# Fitting an antibody to a charged surface of strands and helix

How does a binder grip a surface where acidic and basic side chains lie among small nonpolar patches? Burying a charge costs it its water, so it usually needs a polar partner, while a nonpolar patch needs a side chain of matching shape. Here an antibody Fv faces that problem on the probable cyclic pyranopterin monophosphate synthase of Archaeoglobus fulgidus. All structures and outcomes below are model predictions, not experimental results.

Target sequence: MELTHIEDGKVRMVDVSHKDDVDRIAVAEGYIRLRSSTIEAIINKEVAKGNVIAAANIAGVMAVKKTPELIPMCHPIPITSVKFDFDIESVGIRVKCTVKSKGKTGVEMEALTGVSVALLTIWDMVKSLEKDERGNYPKTLIEVIRVVEKVKGGKE

Starting Fv: VH: QVQLVQSGAEVKKPGSSVKVSCKASGGSFKDLYISWVRQAPGQGLEYLGEVDLDDSDKNYNKKFKGRVTITADKSTSTAYMELSSLRSEDTAVYYCARLRYYGRPEEYKGGYWGQGTMVTVSS VL: DVVMTQSPLSLPVTLGQPASISCRSSQSLVDIFGNNGLNWFQQRPGQSPRRLIYKASNRDSGVPDRFSGSGSGTDFTLKISRVEAEDVGVYYCMQGLYLNKTFGQGTKLEIK

A model of the two together, with the target as the first chain:
């Protein structure tokens, strides 16, 4: 999707009716920094609210599918695949979302939305472990939400 | 510049416990994790766990399942490692060190090691 | 756990000649920022280890220019361009990216 600058300052969705359907892949990733004790609890499946990775995965898939409801200028897109990968590191969790479609626009916004909601879901699932005595989050940070790769295939 | 000074050598019997101290001095201690590593005679290095001197956030190597306890005393800038139910194979030099990984391009402050504490477990 | 494999385990070197030590990890060590969570340590006889290289390629303060680190992902190399007598000791790679930090077996460098 492209935001076209126009003289009267209005924002509008780009018309893509003339484009061919092609295979589209986008990969996005992001990161949440967590306390060492929280990471240990996730690895050992000791988080009170349940399986953190499973919850984040489901929430991310739902967010990918709901992207045009959340990002106003995004076209509704026929999503054909959503895959999440979680890498539990010593200081946080790396989240990667791969989205596939066959359509007229790229799917990077879907991948970014999926990653973002997966990261927020991790935070919510572990927030009681991350809070200090005052209710603040001295070590918790979501960072580096970005597009890793876009692939636009031919009709073949 | 951070310095790490450890307590002296110990001789212990099987089944007992040992507590090794590591006092940090010099520099800032905010977000300062102290890791514990051991080295059996003629062997390599093995991670035990770590603790943040500021807020006592910690993690353990699961291999030691319930035998290791790592603590911090912020008022004295001292980390402690206690190993219980000692066996002869726990005979090693125990090091404290600054090993925590920081992925950001921020300055990665010092990879300092303590002088080591020999713990001998003999019957 | 991430397995770190060093080679060779024993490295006899003629004084003044180059030396090269390989370290391979069972998982990629590239973090979200593009850095590698791989360190190199030197342990001289009777001494504590000291850090030589952090983030795969960065020399620590006070480390001579003859030491260099390279590699990314799963394969890493420590090079000494011209070995000196003081370089005798054991060299370890370590990954710090994952919670349970793990070391290579060590490479014993000796002067022939």
């Amino acid at each position: 999707m492209e935001l076209t600058h126009i003289e009267d300052g209005k924002v509008r969705m780009v018309d893509v009716s003339h484009k061919d359907d092609v295979d589209r892949i986008a990969v996005a990733e992001g990161y949440i920094r967590l306390r060492s004790s929280t990471i240990e609890a996730i690895i050992n499946k000791e988080v009170a609210k349940g399986n953190v990775i499973a919850a984040a995965n489901i929430a991310g898939v739902m967010a990918v599918k709901k992207t045009p409801e959340l990002i106003p200028m995004c076209h509704p897109i026929p999503i054909t695949s959503v895959k999440f990968d979680f890498d539990i590191e010593s200081v946080g969790i790396r989240v990667k979302c791969t989205v596939k479609s066959k359509g007229k626009t790229g799917v990077e916004m879907e991948a970014l939305t999926g990653v973002s909601v997966a990261l927020l879901t991790i935070w919510d699932m572990v927030k009681s472990l991350e809070k200090d005595e005052r209710g603040n989050y001295p070590k918790t940070l979501i960072e580096v939400i970005r597009v890793v790769e876009k692939v636009k295939g031919g009709k073949e | 510049q951070v310095q790490l000074v450890q307590s002296g050598a110990e001789v212990k019997k099987p089944g007992s416990s040992v507590k090794v101290s590591c006092k940090a001095s010099g520099g800032s201690f905010k977000d300062l994790y102290i890791s514990w590593v051991r080295q059996a005679p003629g062997q390599g290095l093995e991670y035990l766990g770590e603790v943040d001197l500021d807020d006592s956030d910690k993690n353990y190597n699961k291999k030691f399942k319930g035998r290791v306890t790592i603590t911090a005393d912020k008022s004295t800038s001292t980390a402690y490692m206690e190993l219980s139910s000692l066996r002869s194979e726990d005979t090693a030099v125990y090091y404290c060190a600054r090993l925590r990984y920081y992925g950001r391009p921020e300055e990665y402050k010092g990879g300092y090691w303590g002088q080591g504490t020999m713990v001998t477990v003999s019957s | 756990d991430v397995v770190m494999t060093q080679s060779p385990l024993s490295l006899p070197v003629t004084l003044g000649q180059p030396a090269s030590i390989s370290c391979r990890s069972s998982q990629s060590l590239v973090d979200i920022f593009g850095n590698n969570g791989l360190n190199w340590f030197q342990q001289r006889p009777g001494q504590s280890p000291r850090r030589l290289i952090y983030k795969a390629s960065n020399r620590d303060s006070g480390v001579p220019d003859r030491f260099s680190g390279s590699g990314s992902g799963t394969d890493f190399t420590l090079k000494i361009s011209r070995v000196e007598a003081e370089d005798v000791g054991v060299y370890y790679c370590m990954q710090g990216l994952y919670l349970n930090k793990t070391f290579g077996q060590g490479t014993k460098l000796e002067i022939k």

HC and LC mark the antibody's heavy and light chains, each numbered sequentially, and residues without a prefix belong to the target. Each mutant is built on, and compared with, the best design so far: the incumbent.

## The heavy-chain loops

HC D55 forms a salt bridge with K139 in a target loop. What does HC D55Y do?

Prediction: The mutant underperforms badly in silico, with no reliable placement on the target. Losing the charge pair is a plausible cause, at least in this background.

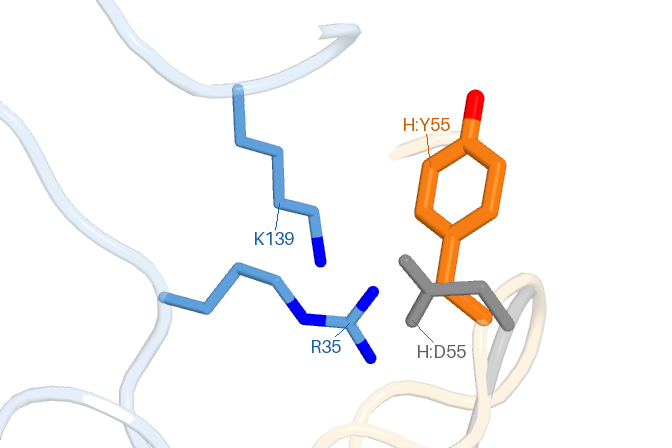
HC D55Y laid onto the earlier pose, with the old side chain gray, the new one orange, and target R35 and K139 blue. In every panel, a dashed line is a polar contact in that particular model; the text counts only contacts that most of the models share.

HC N59 rests against S36, while HC R104 pairs with E143 near the like charge of R33. How does HC N59G + HC R104K fare?

Prediction: The modelled interaction hardly changes, and the start remains the incumbent. Both new residues only graze the target, but HC E50 gains a hydrogen bond to S36, which may compensate.

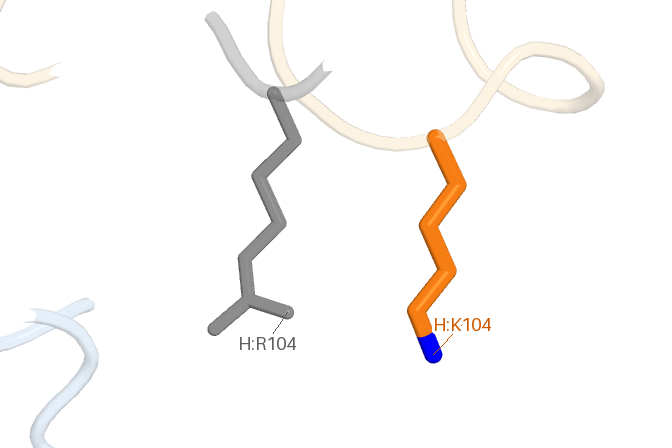
HC R104K, with the old binder laid onto the new pose and no target residue near enough to draw.

## Across the strands and their flanks

HC G103 has no steady contact. LC I32 lies against E29, Y31, R94 and V144, and its backbone bonds to R146. What follows from HC G103L + LC I32S?

Prediction: The pair is predicted to improve binding and becomes the incumbent. HC L103 covers Y31, R33 and V91. LC S32 keeps Y31 and R94, trading its other contacts for hydrogen bonds to E89. The leucine's packing could explain the gain, but this mutant alone cannot separate the replacements.

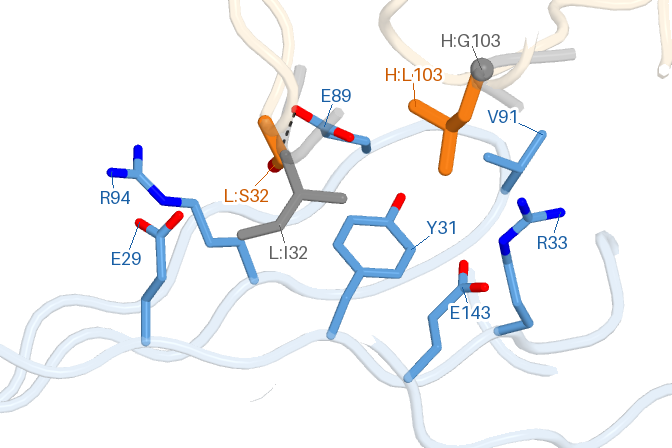
HC G103L and LC I32S among target E29, Y31, R33, E89, V91 and R94.

LC L97 touches E89 and holds S90 through its backbone, while LC L99 meets I39, E40 and I43 on the helix. What about LC L97F + LC L99F?

Prediction: The modelled interaction gets much weaker, and no dependable pose emerges. One or both rings may be too bulky here.

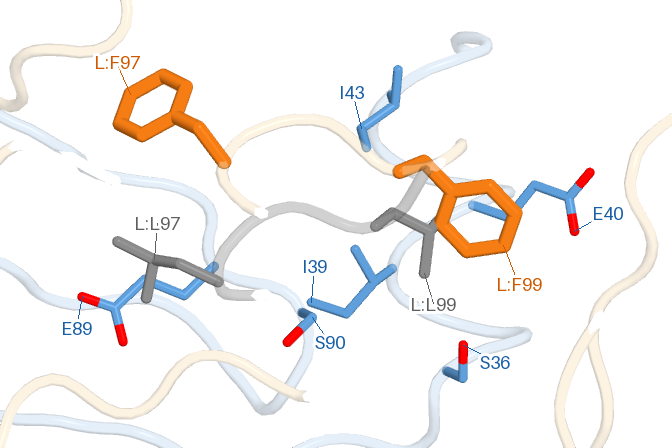
LC L97F and LC L99F beside target I39, E40, I43, E89 and S90.

In this incumbent, HC D55 pairs with both R35 and K139, and HC R104 still pairs with E143. What do you expect of HC D55Y + HC R104K?

Prediction: It performs about the same in silico and is not kept. HC Y55 leans on P138 and K139, and HC K104 retains the E143 bridge. HC D57 loses its bridge to R35, but HC D31 gains one to K139. That substitute partner, or the changed background, may explain why tyrosine is now tolerated.

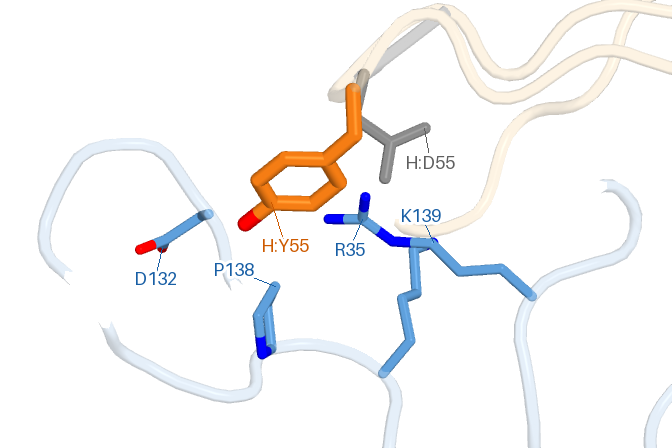
HC D55Y with target R35, D132, P138 and K139.

## The first light-chain loop

LC F33 sits against V144. Does adding a hydroxyl, through LC F33Y, matter?

Prediction: Modelled binding stays level, so the incumbent stands. The tyrosine keeps V144 and hydrogen-bonds to E143, a bond that may only repay the cost of displacing water.

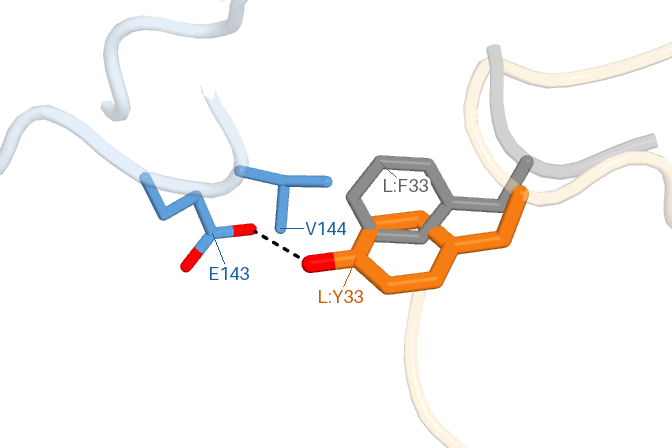
LC F33Y next to target E143 and V144.

LC S32 contacts Y31 and R94 and hydrogen-bonds to E89. What happens when LC S32I restores the starting residue?

Prediction: The mutant outperforms the incumbent in silico and takes its place. Isoleucine regains E29, V144 and the backbone bond to R146, and the LC V30 backbone again bonds to R94. Covering this stretch of the strands appears to be worth more than serine's bonds to E89.

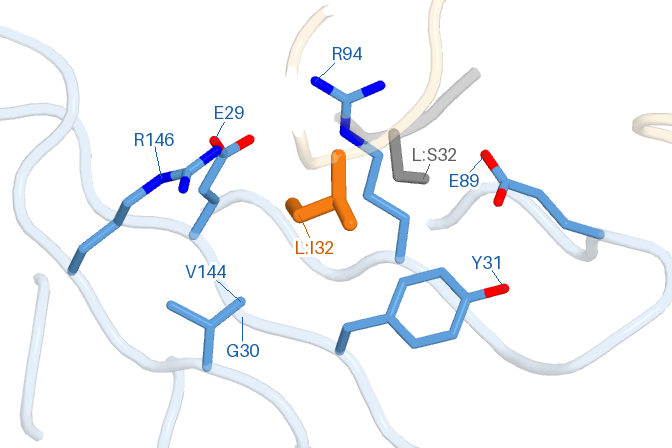
LC S32I among target E29, Y31, E89, R94, V144 and R146.

## Around the start of the helix

HC D57 pairs with R35 and hydrogen-bonds to the S37 side chain and the backbone of S36 and S37. HC R100 also bonds to S36. Where does HC D57Y + HC R100L lead?

Prediction: It is predicted to impair binding severely, leaving the pose uncertain. Both replacements remove polar partners of the helix, and either could be responsible.

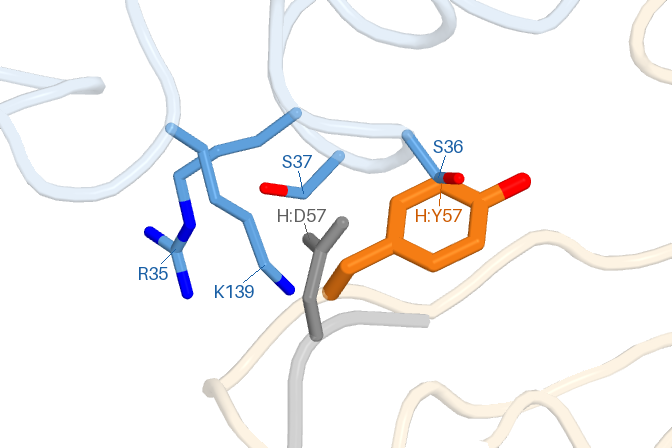
HC D57Y laid onto the earlier pose, near target R35, S36, S37 and K139.

Suppose only that aspartate, the partner of R35, S36 and S37, changes. What does HC D57R give?

Prediction: A far weaker modelled interaction. The pose shifts, the arginine finds no lasting contact, and neighbouring HC K58 and HC N59 let go of the helix. A long cation probably fits poorly and is repelled by R35.

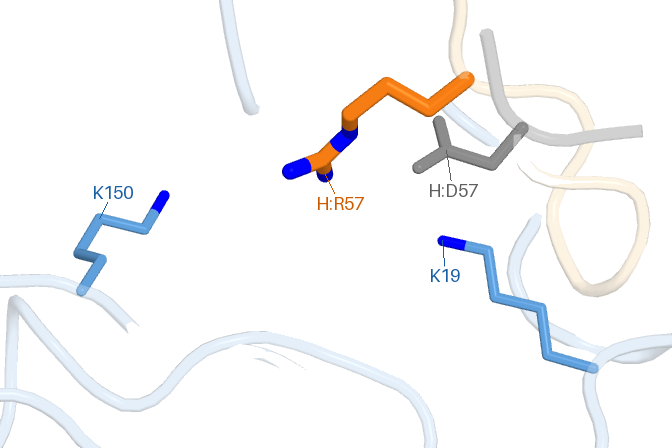
HC D57R, with the old binder laid onto the new pose and target K19 and K150 drawn.

And if HC D57T puts a small, neutral, polar side chain against the same residues?

Prediction: Threonine underperforms by a wide margin in silico. It still touches R35, S36 and S37, but makes neither the salt bridge nor the hydrogen bonds. The exposed backbone NH groups at the start of a helix suit a carboxylate, which likely explains why mere contact falls short.

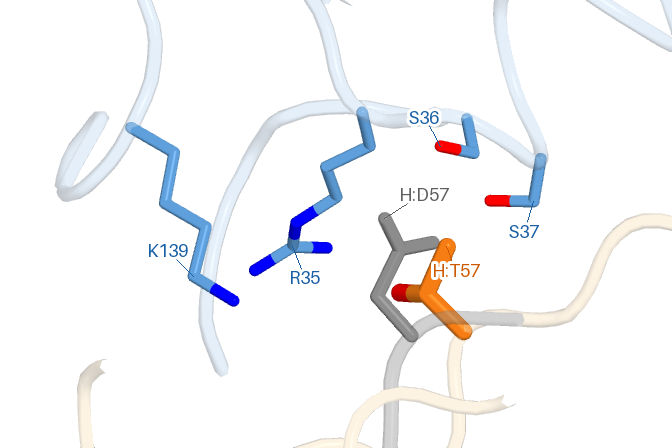
HC D57T beside target R35, S36, S37 and K139.

## Around E143 and back toward the helix

HC E50 only brushes S36, and HC R104 lies against E143 in a salt bridge. How does HC E50Y + HC R104Y compare?

Prediction: Computed binding falls sharply. The tyrosines contact and hydrogen-bond to S36 and E143 respectively, but the salt bridge disappears, as do the helix contacts of HC K58, HC N59 and HC Y60. Lost charge pairing, crowding near the helix, or both may be at work.

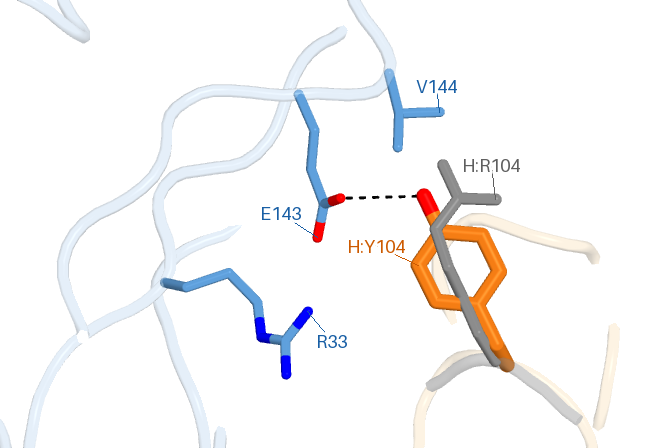
HC R104Y with target R33, E143 and V144.

LC F33 now rests on E143, while LC L97 contacts E89 and bonds to S90 through its backbone. What is the effect of LC F33D + LC L97V?

Prediction: The pair greatly underperforms in silico and yields no trustworthy complex. Aspartate may repel E143, or the branched valine may disturb the backbone at S90, but no contacts are available to decide.

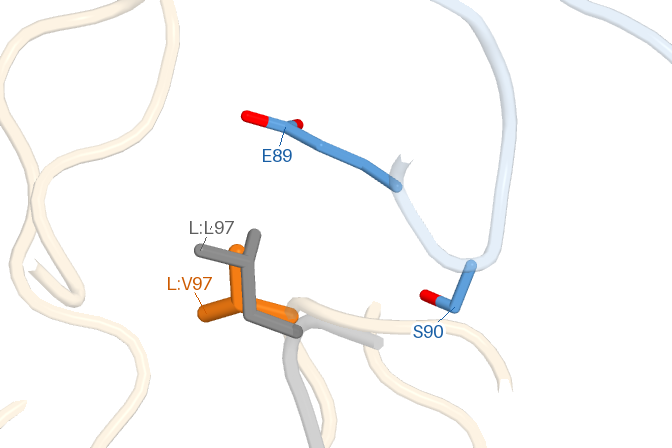
LC L97V beside target E89 and S90.

With LC F33 on E143, and LC L99 spanning I39, E40, I43 and S90, what comes of LC F33Y + LC L99I?

Prediction: The modelled interaction holds steady, and neither replacement is carried forward. Tyrosine bonds to E143 and reaches V144, while isoleucine keeps only I39 and S90. Small gains and losses may cancel.

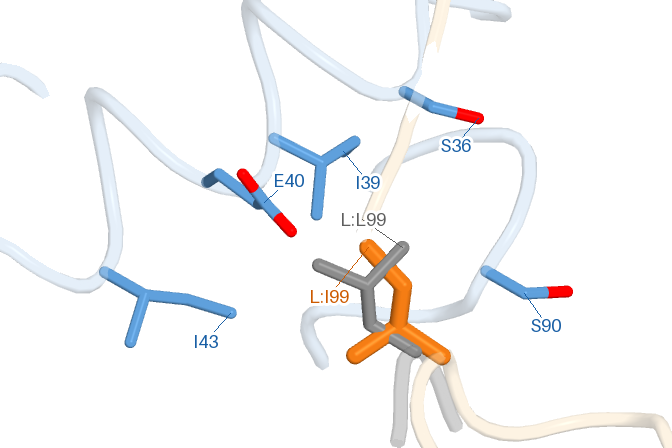
LC L99I among target S36, I39, E40, I43 and S90.

HC L103 covers Y31, R33 and V91, next to the bridge from HC R104 to E143. What would HC L103V + HC R104Y do?

Prediction: This combination is predicted to impair binding heavily. The shorter valine scarcely reaches V91, and HC Y101 loses that residue. Tyrosine lies against R33 and E143, with a hydrogen bond replacing the salt bridge. Both reduced reach and lost charge could contribute.

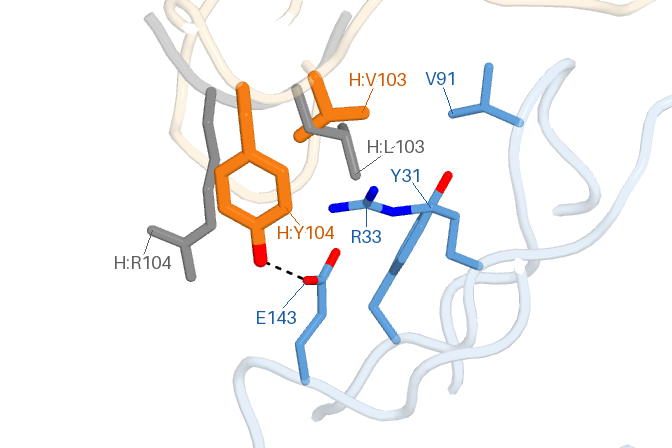
HC L103V and HC R104Y with target Y31, R33, V91 and E143.

LC F33 contacts E143, and LC K101 just grazes S90. How about LC F33L + LC K101E?

Prediction: Little changes in silico, and the incumbent stays. Leucine settles on V144 and glutamate has no persistent contact, suggesting that neither the ring nor the lysine is essential.

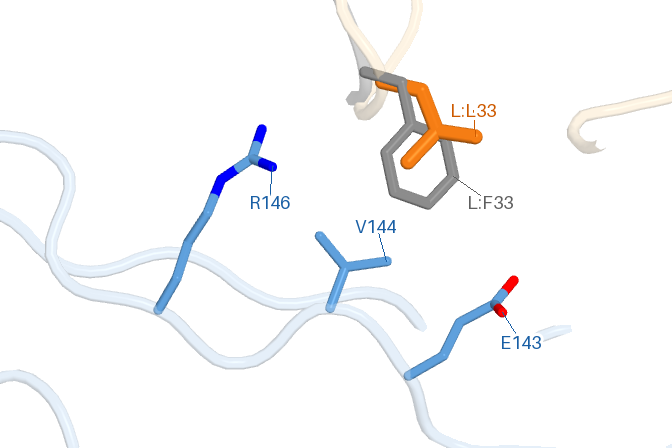
LC F33L near target E143, V144 and R146.

## The whole interface

The best design overall is the incumbent produced by LC S32I. It differs from the start only by HC G103L, so that replacement accounts for its far stronger predicted binding.

Final Fv: VH: QVQLVQSGAEVKKPGSSVKVSCKASGGSFKDLYISWVRQAPGQGLEYLGEVDLDDSDKNYNKKFKGRVTITADKSTSTAYMELSSLRSEDTAVYYCARLRYYLRPEEYKGGYWGQGTMVTVSS VL: DVVMTQSPLSLPVTLGQPASISCRSSQSLVDIFGNNGLNWFQQRPGQSPRRLIYKASNRDSGVPDRFSGSGSGTDFTLKISRVEAEDVGVYYCMQGLYLNKTFGQGTKLEIK

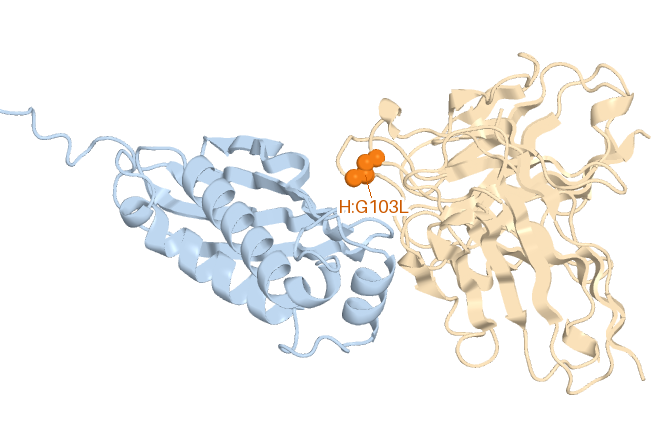
The final complex, with the target pale blue, the binder pale orange and the changed side chain, HC L103, as orange spheres.

What, then, does this target want? On the strands, the predictions favor nonpolar side chains with enough reach: leucine at HC 103 over Y31, R33 and nearby V91, and isoleucine at LC 32 over E29, Y31, R94 and V144. At the start of the helix they favor aspartate at HC 57, pairing with R35 and accepting hydrogen bonds from S36 and S37.

Paired replacements suggest, less firmly, keeping arginine or lysine at HC 104 near E143, leucine at LC 97 by the S90 loop, and leucine or isoleucine at LC 99 against I39. An acidic partner for K139 also seems useful, although the need for HC D55 depends on context. LC 33 accepts phenylalanine, tyrosine or leucine.

The predictions argue against removing or reversing the charge at HC 57. They also disfavor the combinations containing tyrosine at HC 104, aspartate at LC 33, or phenylalanines at LC 97 and LC 99. An extra hydrogen bond does not by itself assure better predicted binding.